Interviewer: The target is the ferredoxin component of Pseudomonas putida p-cumate 2,3-dioxygenase: MTNIIETVDLTDLVGLCATDDVAEGEILRVKLPSGHALAIYCVNGEFFATDDICSHGEASLSEDGSLDGYEVECSWHFGRFDIRTGHACAMPCEHPLRSWPVTVEGGQIFVDVGAHPV

The starting binder is a nanobody, numbered sequentially along its chain: QVQLQESGGGLVQAGGSLRLSCTTSGRTFSRMVVSWFRQAPGEEREFVGAIRWSDGRTDYADSVKGRFTISRDNAKNTFYLQMNSLKTEDTAVYYCAAKVLDDDEGSEWLNYWGQGTQVTVSS

Predicted structure:
């Protein structure tokens, strides 16, 4: 079967936080049960998640990132990433940021942890 | 406003060392990250390393990790980039930059750049 990258197992959904926990334009850090940290965003009433640690490995986007539309900029190396996809938007980014699909249900934000093995 | 001035660039032989300085002036902010970048002719600008003002935490690009060290001297309002074991591929114009969070104006991040200083590593 060649469709494995598009399959989401419902048993992999993990609750992160309430929608009220992330204000418009705010970046919130949430840890998965594994200890891996995610940055949670709210833009135009929509919610997104990426790795919290910038691709260089030390800077936290929730602590030191600046959000401009759907792009987050790391204040340390000035790399910009699209929060919807994790793709690098501007140099000097070396590696993409991982994007984690989210689902909103009943005022709660869930993430599919099966999207990226951690 | 923050103003940045680099100094200490020059010509050095491969394997040698050089220390760059970035002197800051202007008002202080609740958060500031000072970063070093470099750009060789015909190349895109490359991140070198950064230091967070409040706690002195640093981060470095893989290409310079272990060879370059960023430090600060609060009494002189100066940040340093110590470059050791220099290679010809380290030849570039080096820039310091600051990204600051201005809490007084509604938590807006502001960017400032120096004018650059040339480093040339000869073999």
């Amino acid at each position: 079967m060649t469709n494995i990258i598009e399959t989401v197992d419902l048993t992999d959904l993990v609750g992160l936080c309430a929608t009220d926990d992330v204000a418009e334009g705010e970046i919130l850090r949430v840890k998965l049960p594994s200890g891996h940290a995610l940055a949670i965003y709210c833009v135009n009433g929509e919610f997104f998640a990426t790795d919290d640690i910038c691709s260089h490995g030390e800077a936290s986007l929730s602590e030191d990132g600046s959000l401009d539309g759907y792009e987050v900029e790391c204040s340390w190396h000035f790399g910009r990433f699209d929060i919807r996809t994790g793709h690098a938007c501007a140099m000097p980014c070396e590696h993409p940021l991982r994007s984690w699909p989210v689902t909103v249900e009943g005022g709660q934000i869930f993430v599919d942890v099966g999207a990226h093995p951690v | 406003q923050v103003q940045l001035q680099e100094s200490g660039g020059g010509l050095v032989q491969a394997g040698g060392s050089l220390r760059l300085s970035c002197t800051t002036s202007g008002r202080t902010f609740s958060r500031m990250v000072v970063s070093w970048f470099r750009q060789a002719p015909g190349e895109e600008r490359e991140f070198v390393g950064a230091i967070r003002w409040s706690d002195g935490r640093t981060d470095y690009a893989d290409s310079v990790k272990g060879r370059f060290t960023i430090s600060r001297d609060n009494a002189k309002n100066t940040f340093y980039l110590q470059m050791n074991s220099l290679k010809t591929e380290d030849t570039a114009v080096y820039y310091c930059a600051a990204k600051v969070l201005d809490d007084d104006e509604g938590s807006e991040w502001l960017n400032y750049w120096g004018q650059g200083t040339q480093v040339t590593v000869s073999s």

How does it sit?

Designer: Every structure and binding outcome here is a computed prediction, not a measurement. The binder's Val33, Phe47 and Ala50 gather around target Trp76, while its Phe37, Ala97 and Trp113 meet target Phe78. Binder Arg31 and Arg52 face the target's acidic Glu63 and Asp64. In CDR3, Lys99 pairs with target Glu73, and Trp109 covers target Asp64, Ser66 and Ser75. This design is our first reference.

Interviewer: What is the impact of K99A, L101G and N111P together?

Designer: Predicted binding decreases. Lys99 had a salt bridge, while the other two positions hardly engaged the target. No reliable pose emerges, so the blame cannot be assigned.

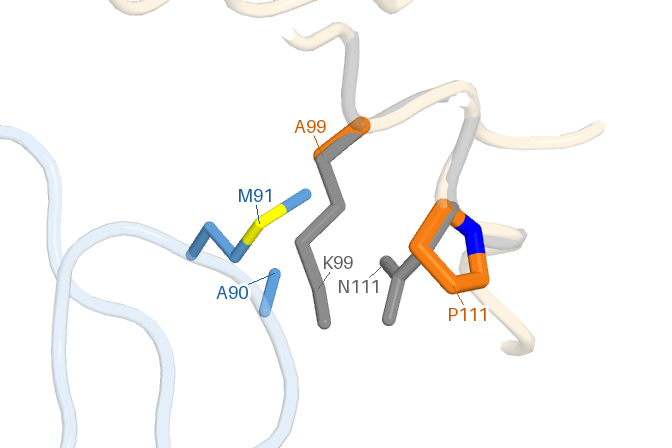
K99A and N111P near target Ala90 and Met91, with old side chains gray, new ones orange and target residues blue. The close-ups each come from a single predicted structure, whose polar contacts are dashed; a bond that most other predictions lack is treated as absent in the text.

Interviewer: Does K99T alone hurt or help?

Designer: It is predicted to hurt. Threonine lacks the charge and reach that lysine offered target Glu73, but the new pose is too uncertain to establish a cause.

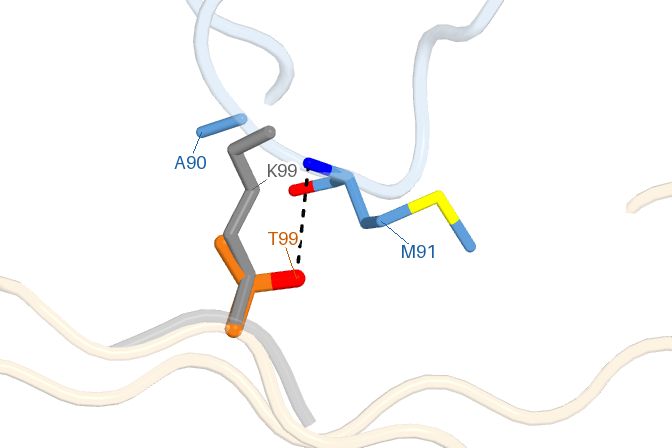
K99T with target Ala90 and Met91.

Interviewer: If I introduce D59H, A97M and W109S, does binding go down?

Designer: Yes, modelled binding drops. The original residues touched target Trp76, Phe78 and Ser75 respectively, among others. Without a dependable pose, their effects cannot be separated.

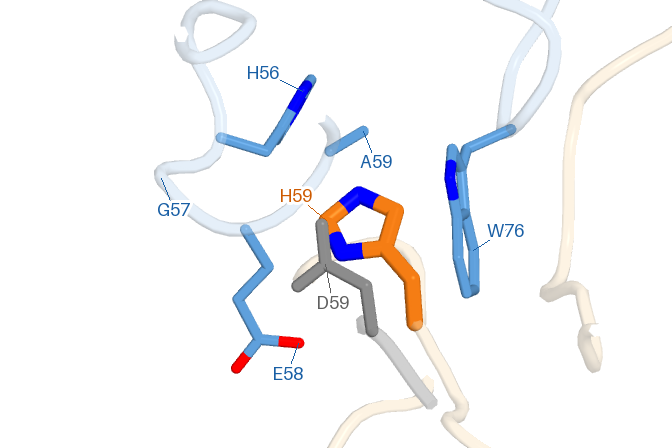
D59H with target His56, Glu58 and Trp76.

Interviewer: Is V33I likely to be harmful?

Designer: No, it is predicted to be beneficial. This CDR1 side chain keeps target Ser75 and Trp76 and now reaches Asp64, so the extra carbon probably fills spare room. Although binder Phe47 loses touch with Trp76, this variant becomes the reference.

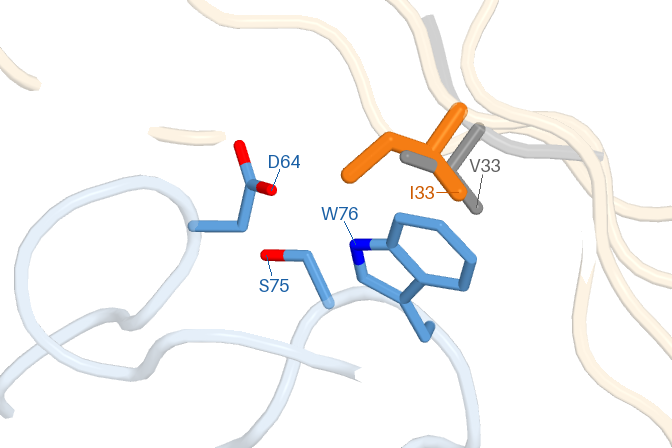
V33I with target Asp64, Ser75 and Trp76.

Interviewer: Before I order S35F, R57N and K99M together, do they hurt?

Designer: Yes, predicted binding suffers. Binder Ser35 and Arg57 had hydrogen bonds to the backbone of target Trp76 and Glu58. The nanobody now sits differently, with its Phe35 and Met99 against target Gln108 and Phe110, and its Asn57 disengaged.

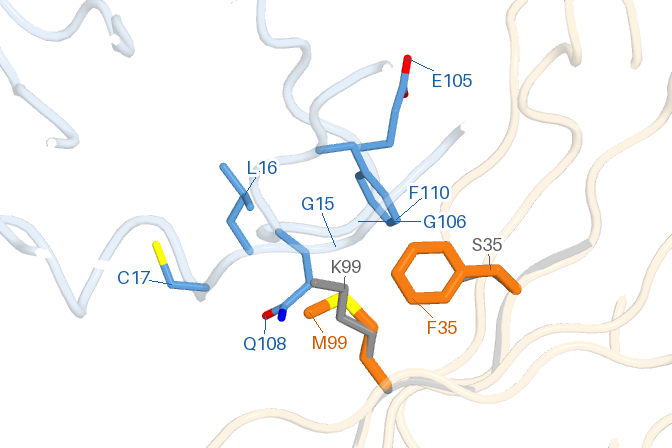
K99M and S35F with target Gly15, Gln108 and Phe110.

Interviewer: What does K99Q do to binding strength?

Designer: Computed strength falls sharply. Glutamine keeps much of lysine's length but cannot form its salt bridge to target Glu73. No trustworthy pose is available to explain the drop.

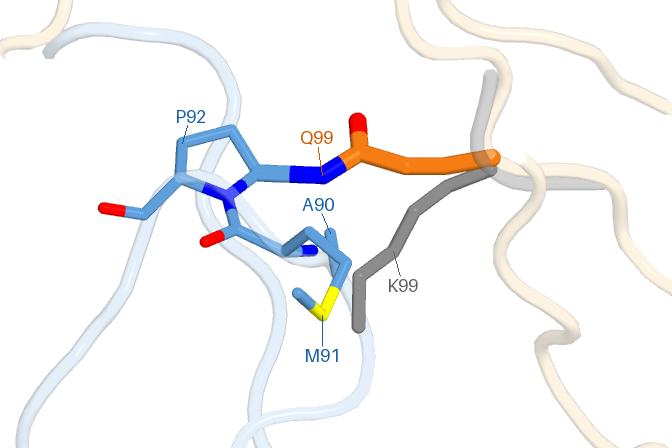
K99Q with target Ala90, Met91 and Pro92.

Interviewer: Say whether I33Y hurts or helps.

Designer: Neither, in the prediction. Tyrosine keeps isoleucine's partners and adds a hydrogen bond to target Asp64. Losses elsewhere, including binder Arg52's salt bridge to target Glu63, may offset that. Ile33 stays.

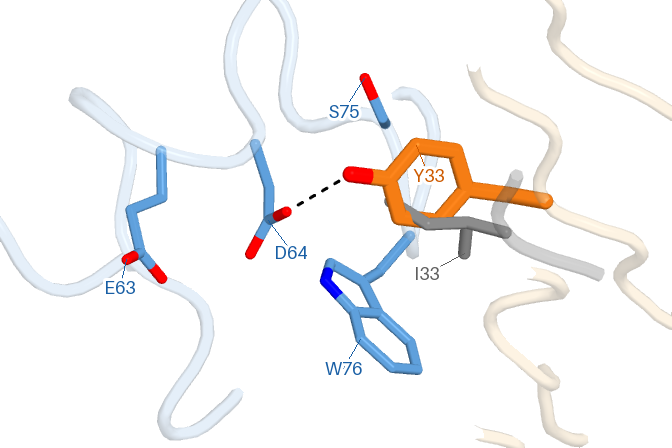
I33Y with target Asp64, Ser75 and Trp76.

Interviewer: With R52K, W53R and E108K, does binding go down?

Designer: No, predicted binding rises slightly, making this the reference. Binder Lys52 keeps arginine's salt bridges to target Glu63 and Asp64, while positions 53 and 108 make no lasting contact before or after. Added positive charge may suit this acidic surface, but no single substitution can take the credit.

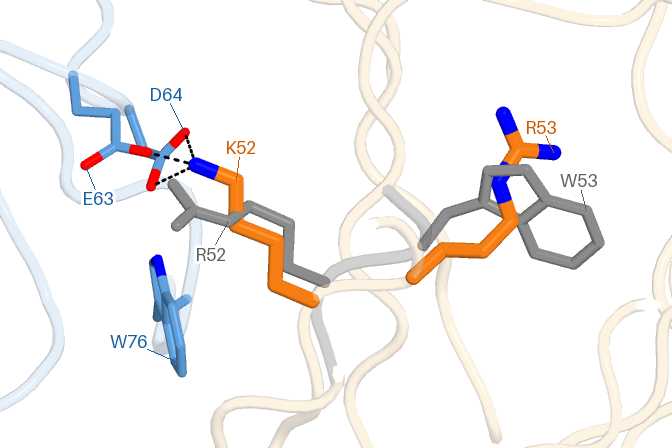
R52K and W53R with target Glu63, Asp64 and Trp76.

Interviewer: Is I33T likely to do harm?

Designer: Yes, the predicted harm is large. Threonine retains target Trp76 but loses Asp64 and Ser75, and binder Arg31 and Arg57 each lose a salt bridge. A small, polar side chain seems to fill this space poorly.

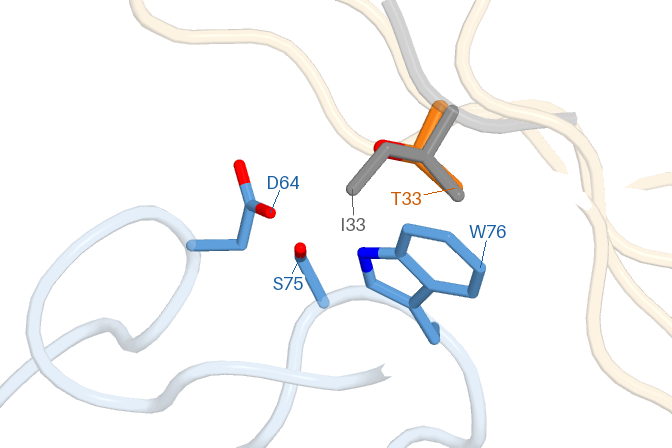
I33T with target Asp64, Ser75 and Trp76.

Interviewer: Before the reversal K52R goes on the order sheet, does it hurt?

Designer: No, it is predicted to be essentially neutral. Both residues pair with target Glu63 and Asp64 and lie against Trp76, suggesting that either long cation serves. The reference keeps Lys52.

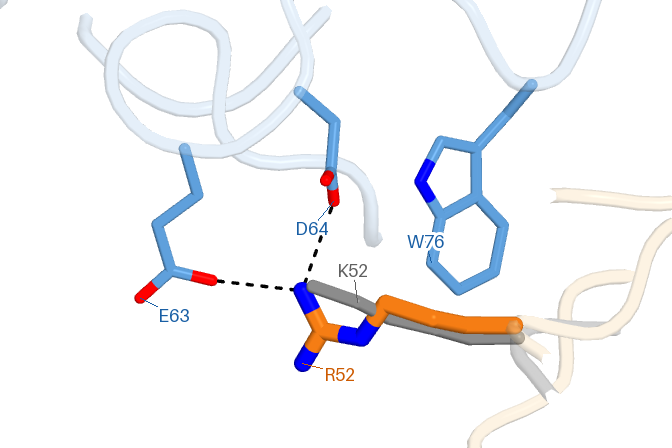
K52R with target Glu63, Asp64 and Trp76.

Interviewer: Identify the impact of R57N alone.

Designer: Expected binding strength decreases. This CDR2 arginine formed salt bridges with target Glu58 and Glu63. Asparagine hydrogen-bonds to Glu58, but a shorter, neutral group apparently cannot replace that charge pairing.

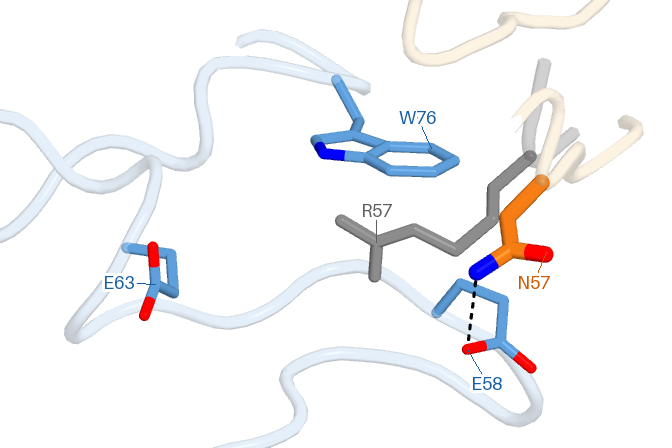
R57N with target Glu58, Glu63 and Trp76.

Interviewer: Do K52N, R57H and A97G together hurt or help?

Designer: They hurt predicted binding badly. The salt bridges from binder positions 52 and 57 vanish, and Gly97 only grazes target Phe78. Binder Asp59 also sits close to target Glu58, so repulsion may add to the damage.

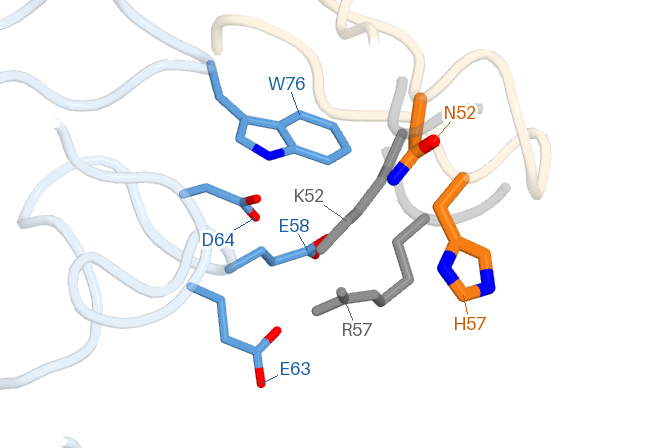
K52N and R57H with target Glu58, Glu63 and Asp64.

Interviewer: So if I introduce T58H, does binding drop?

Designer: No, modelled binding holds steady. Either side chain merely brushes target Glu58 and Trp76, which suggests a peripheral position. The reference keeps Thr58.

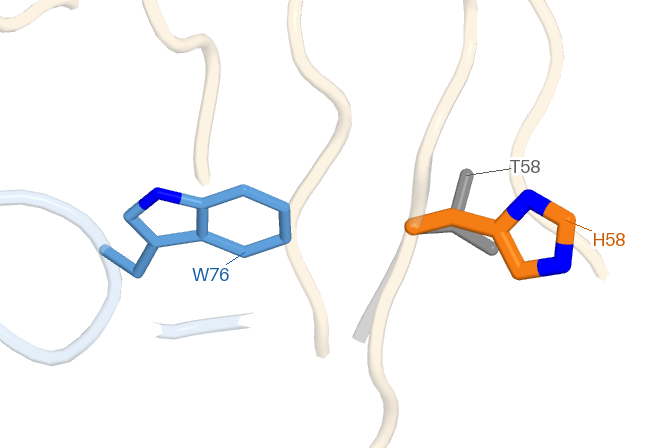
T58H with target Trp76.

Interviewer: Is combining R31K, T58H and W109H likely to be harmful?

Designer: Yes, it is predicted to be. Binder Lys31 loses arginine's hold on target Asp64 and the Glu63 backbone. Binder His109 keeps only target Ser66 from tryptophan's broad footprint. Either loss could matter, given that T58H alone changes little.

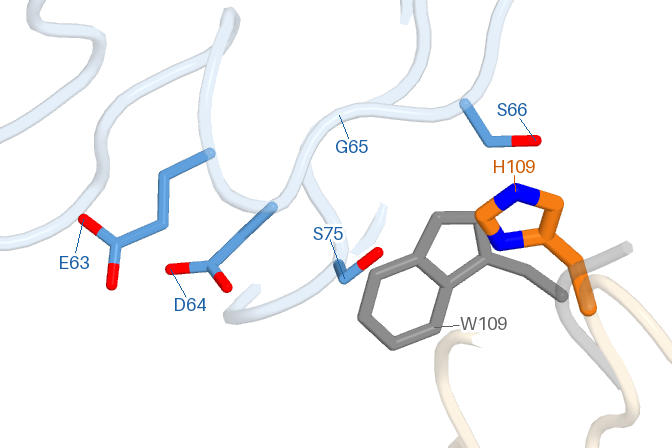
W109H with target Asp64, Gly65, Ser66 and Ser75.

Interviewer: Before I order K99A by itself, does it hurt?

Designer: No, it actually helps predicted binding and joins the reference. Alanine gives up the salt bridge but still touches target Ser75 and Phe78, and binder Asn111 now hydrogen-bonds to target Glu73. The charge is therefore dispensable here. A small methyl group may fit where threonine and glutamine do not, although those variants come from earlier references. The earlier combination containing K99A also replaces Asn111, which may partly explain its different result.

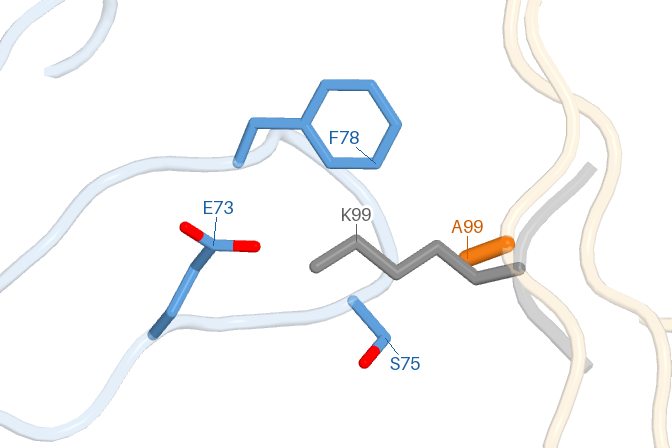
K99A with target Glu73, Ser75 and Phe78.

Interviewer: How does W109V affect binding strength?

Designer: Predicted strength decreases. Valine reaches target Ser66 but loses Asp64 and Ser75, and may fit this surface less well than a flat ring.

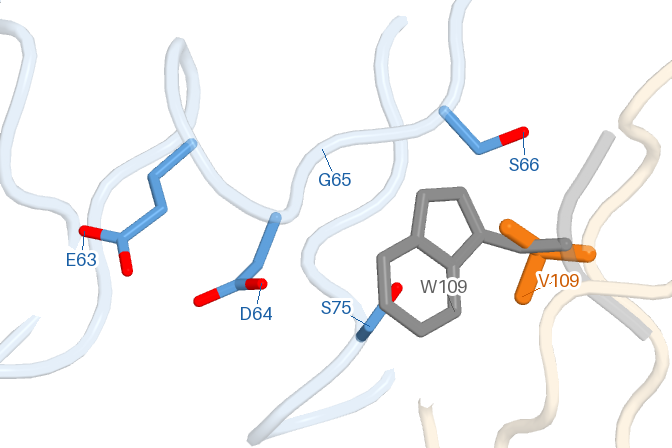
W109V with target Asp64, Ser66 and Ser75.

Interviewer: Does W109H alone hurt or help?

Designer: Neither, as modelled, so Trp109 stays. Histidine also keeps only target Ser66, so those contacts don't explain its advantage over valine. The result casts suspicion on R31K in the earlier combination, without isolating it.

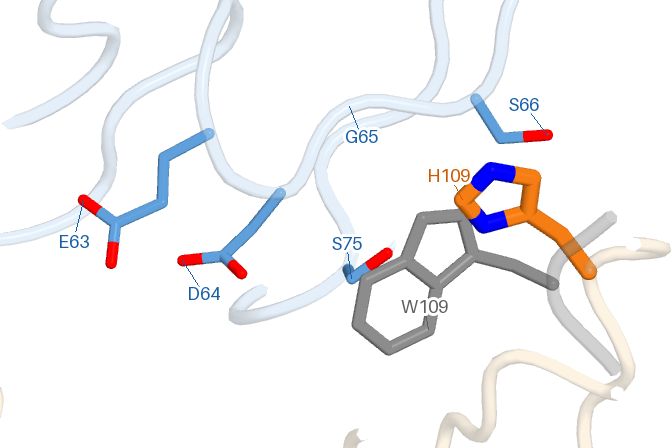
W109H with target Asp64, Ser66 and Ser75.

Interviewer: If I introduce R57F, D59H and A99L, does binding go down?

Designer: Yes, predicted binding drops steeply. Binder Arg57 paired with target Glu63, Asp59 bonded to the backbone of target Glu58, and Ala99 rested against target Phe78. Lost charge pairing and added bulk are plausible causes, but no credible pose remains to check them.

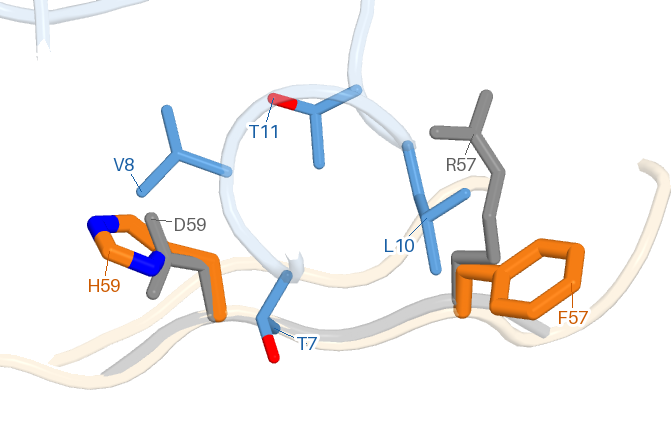
D59H and R57F with target Thr7, Val8, Leu10 and Thr11.

Interviewer: Which design comes out best overall?

Designer: The one carrying V33I, R52K, W53R, K99A and E108K: QVQLQESGGGLVQAGGSLRLSCTTSGRTFSRMIVSWFRQAPGEEREFVGAIKRSDGRTDYADSVKGRFTISRDNAKNTFYLQMNSLKTEDTAVYYCAAAVLDDDEGSKWLNYWGQGTQVTVSS

Its predicted binding is far better than the starting design's, with moderate confidence in the modelled interface.

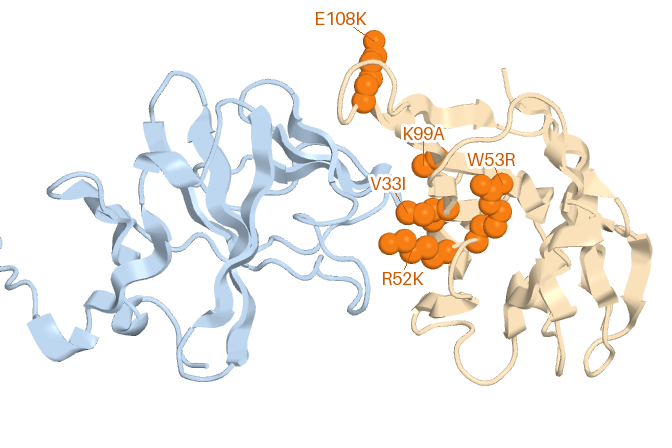
The final complex, with the target pale blue, the binder pale orange and the changed side chains as orange spheres.

Interviewer: What does this target want from a binder?

Designer: The predictions favor nonpolar packing around target Trp76, His77 and Phe78, supplied by binder Ile33, Phe37, Phe47, Ala50, Ala97, Ala99 and Trp113. Binder position 33 does best with isoleucine or tyrosine, 99 with alanine, and 109 with a ring, either tryptophan or histidine. Hydrogen bonds from binder Ser35, Asp59 and Asn111 accompany that packing.

They also favor long, positive side chains facing target Glu58, Glu63 and Asp64: lysine or arginine at binder position 52, and arginine at 57 and probably 31. They argue against stripping those charges, and against threonine at 33, threonine or glutamine at 99, and valine at 109.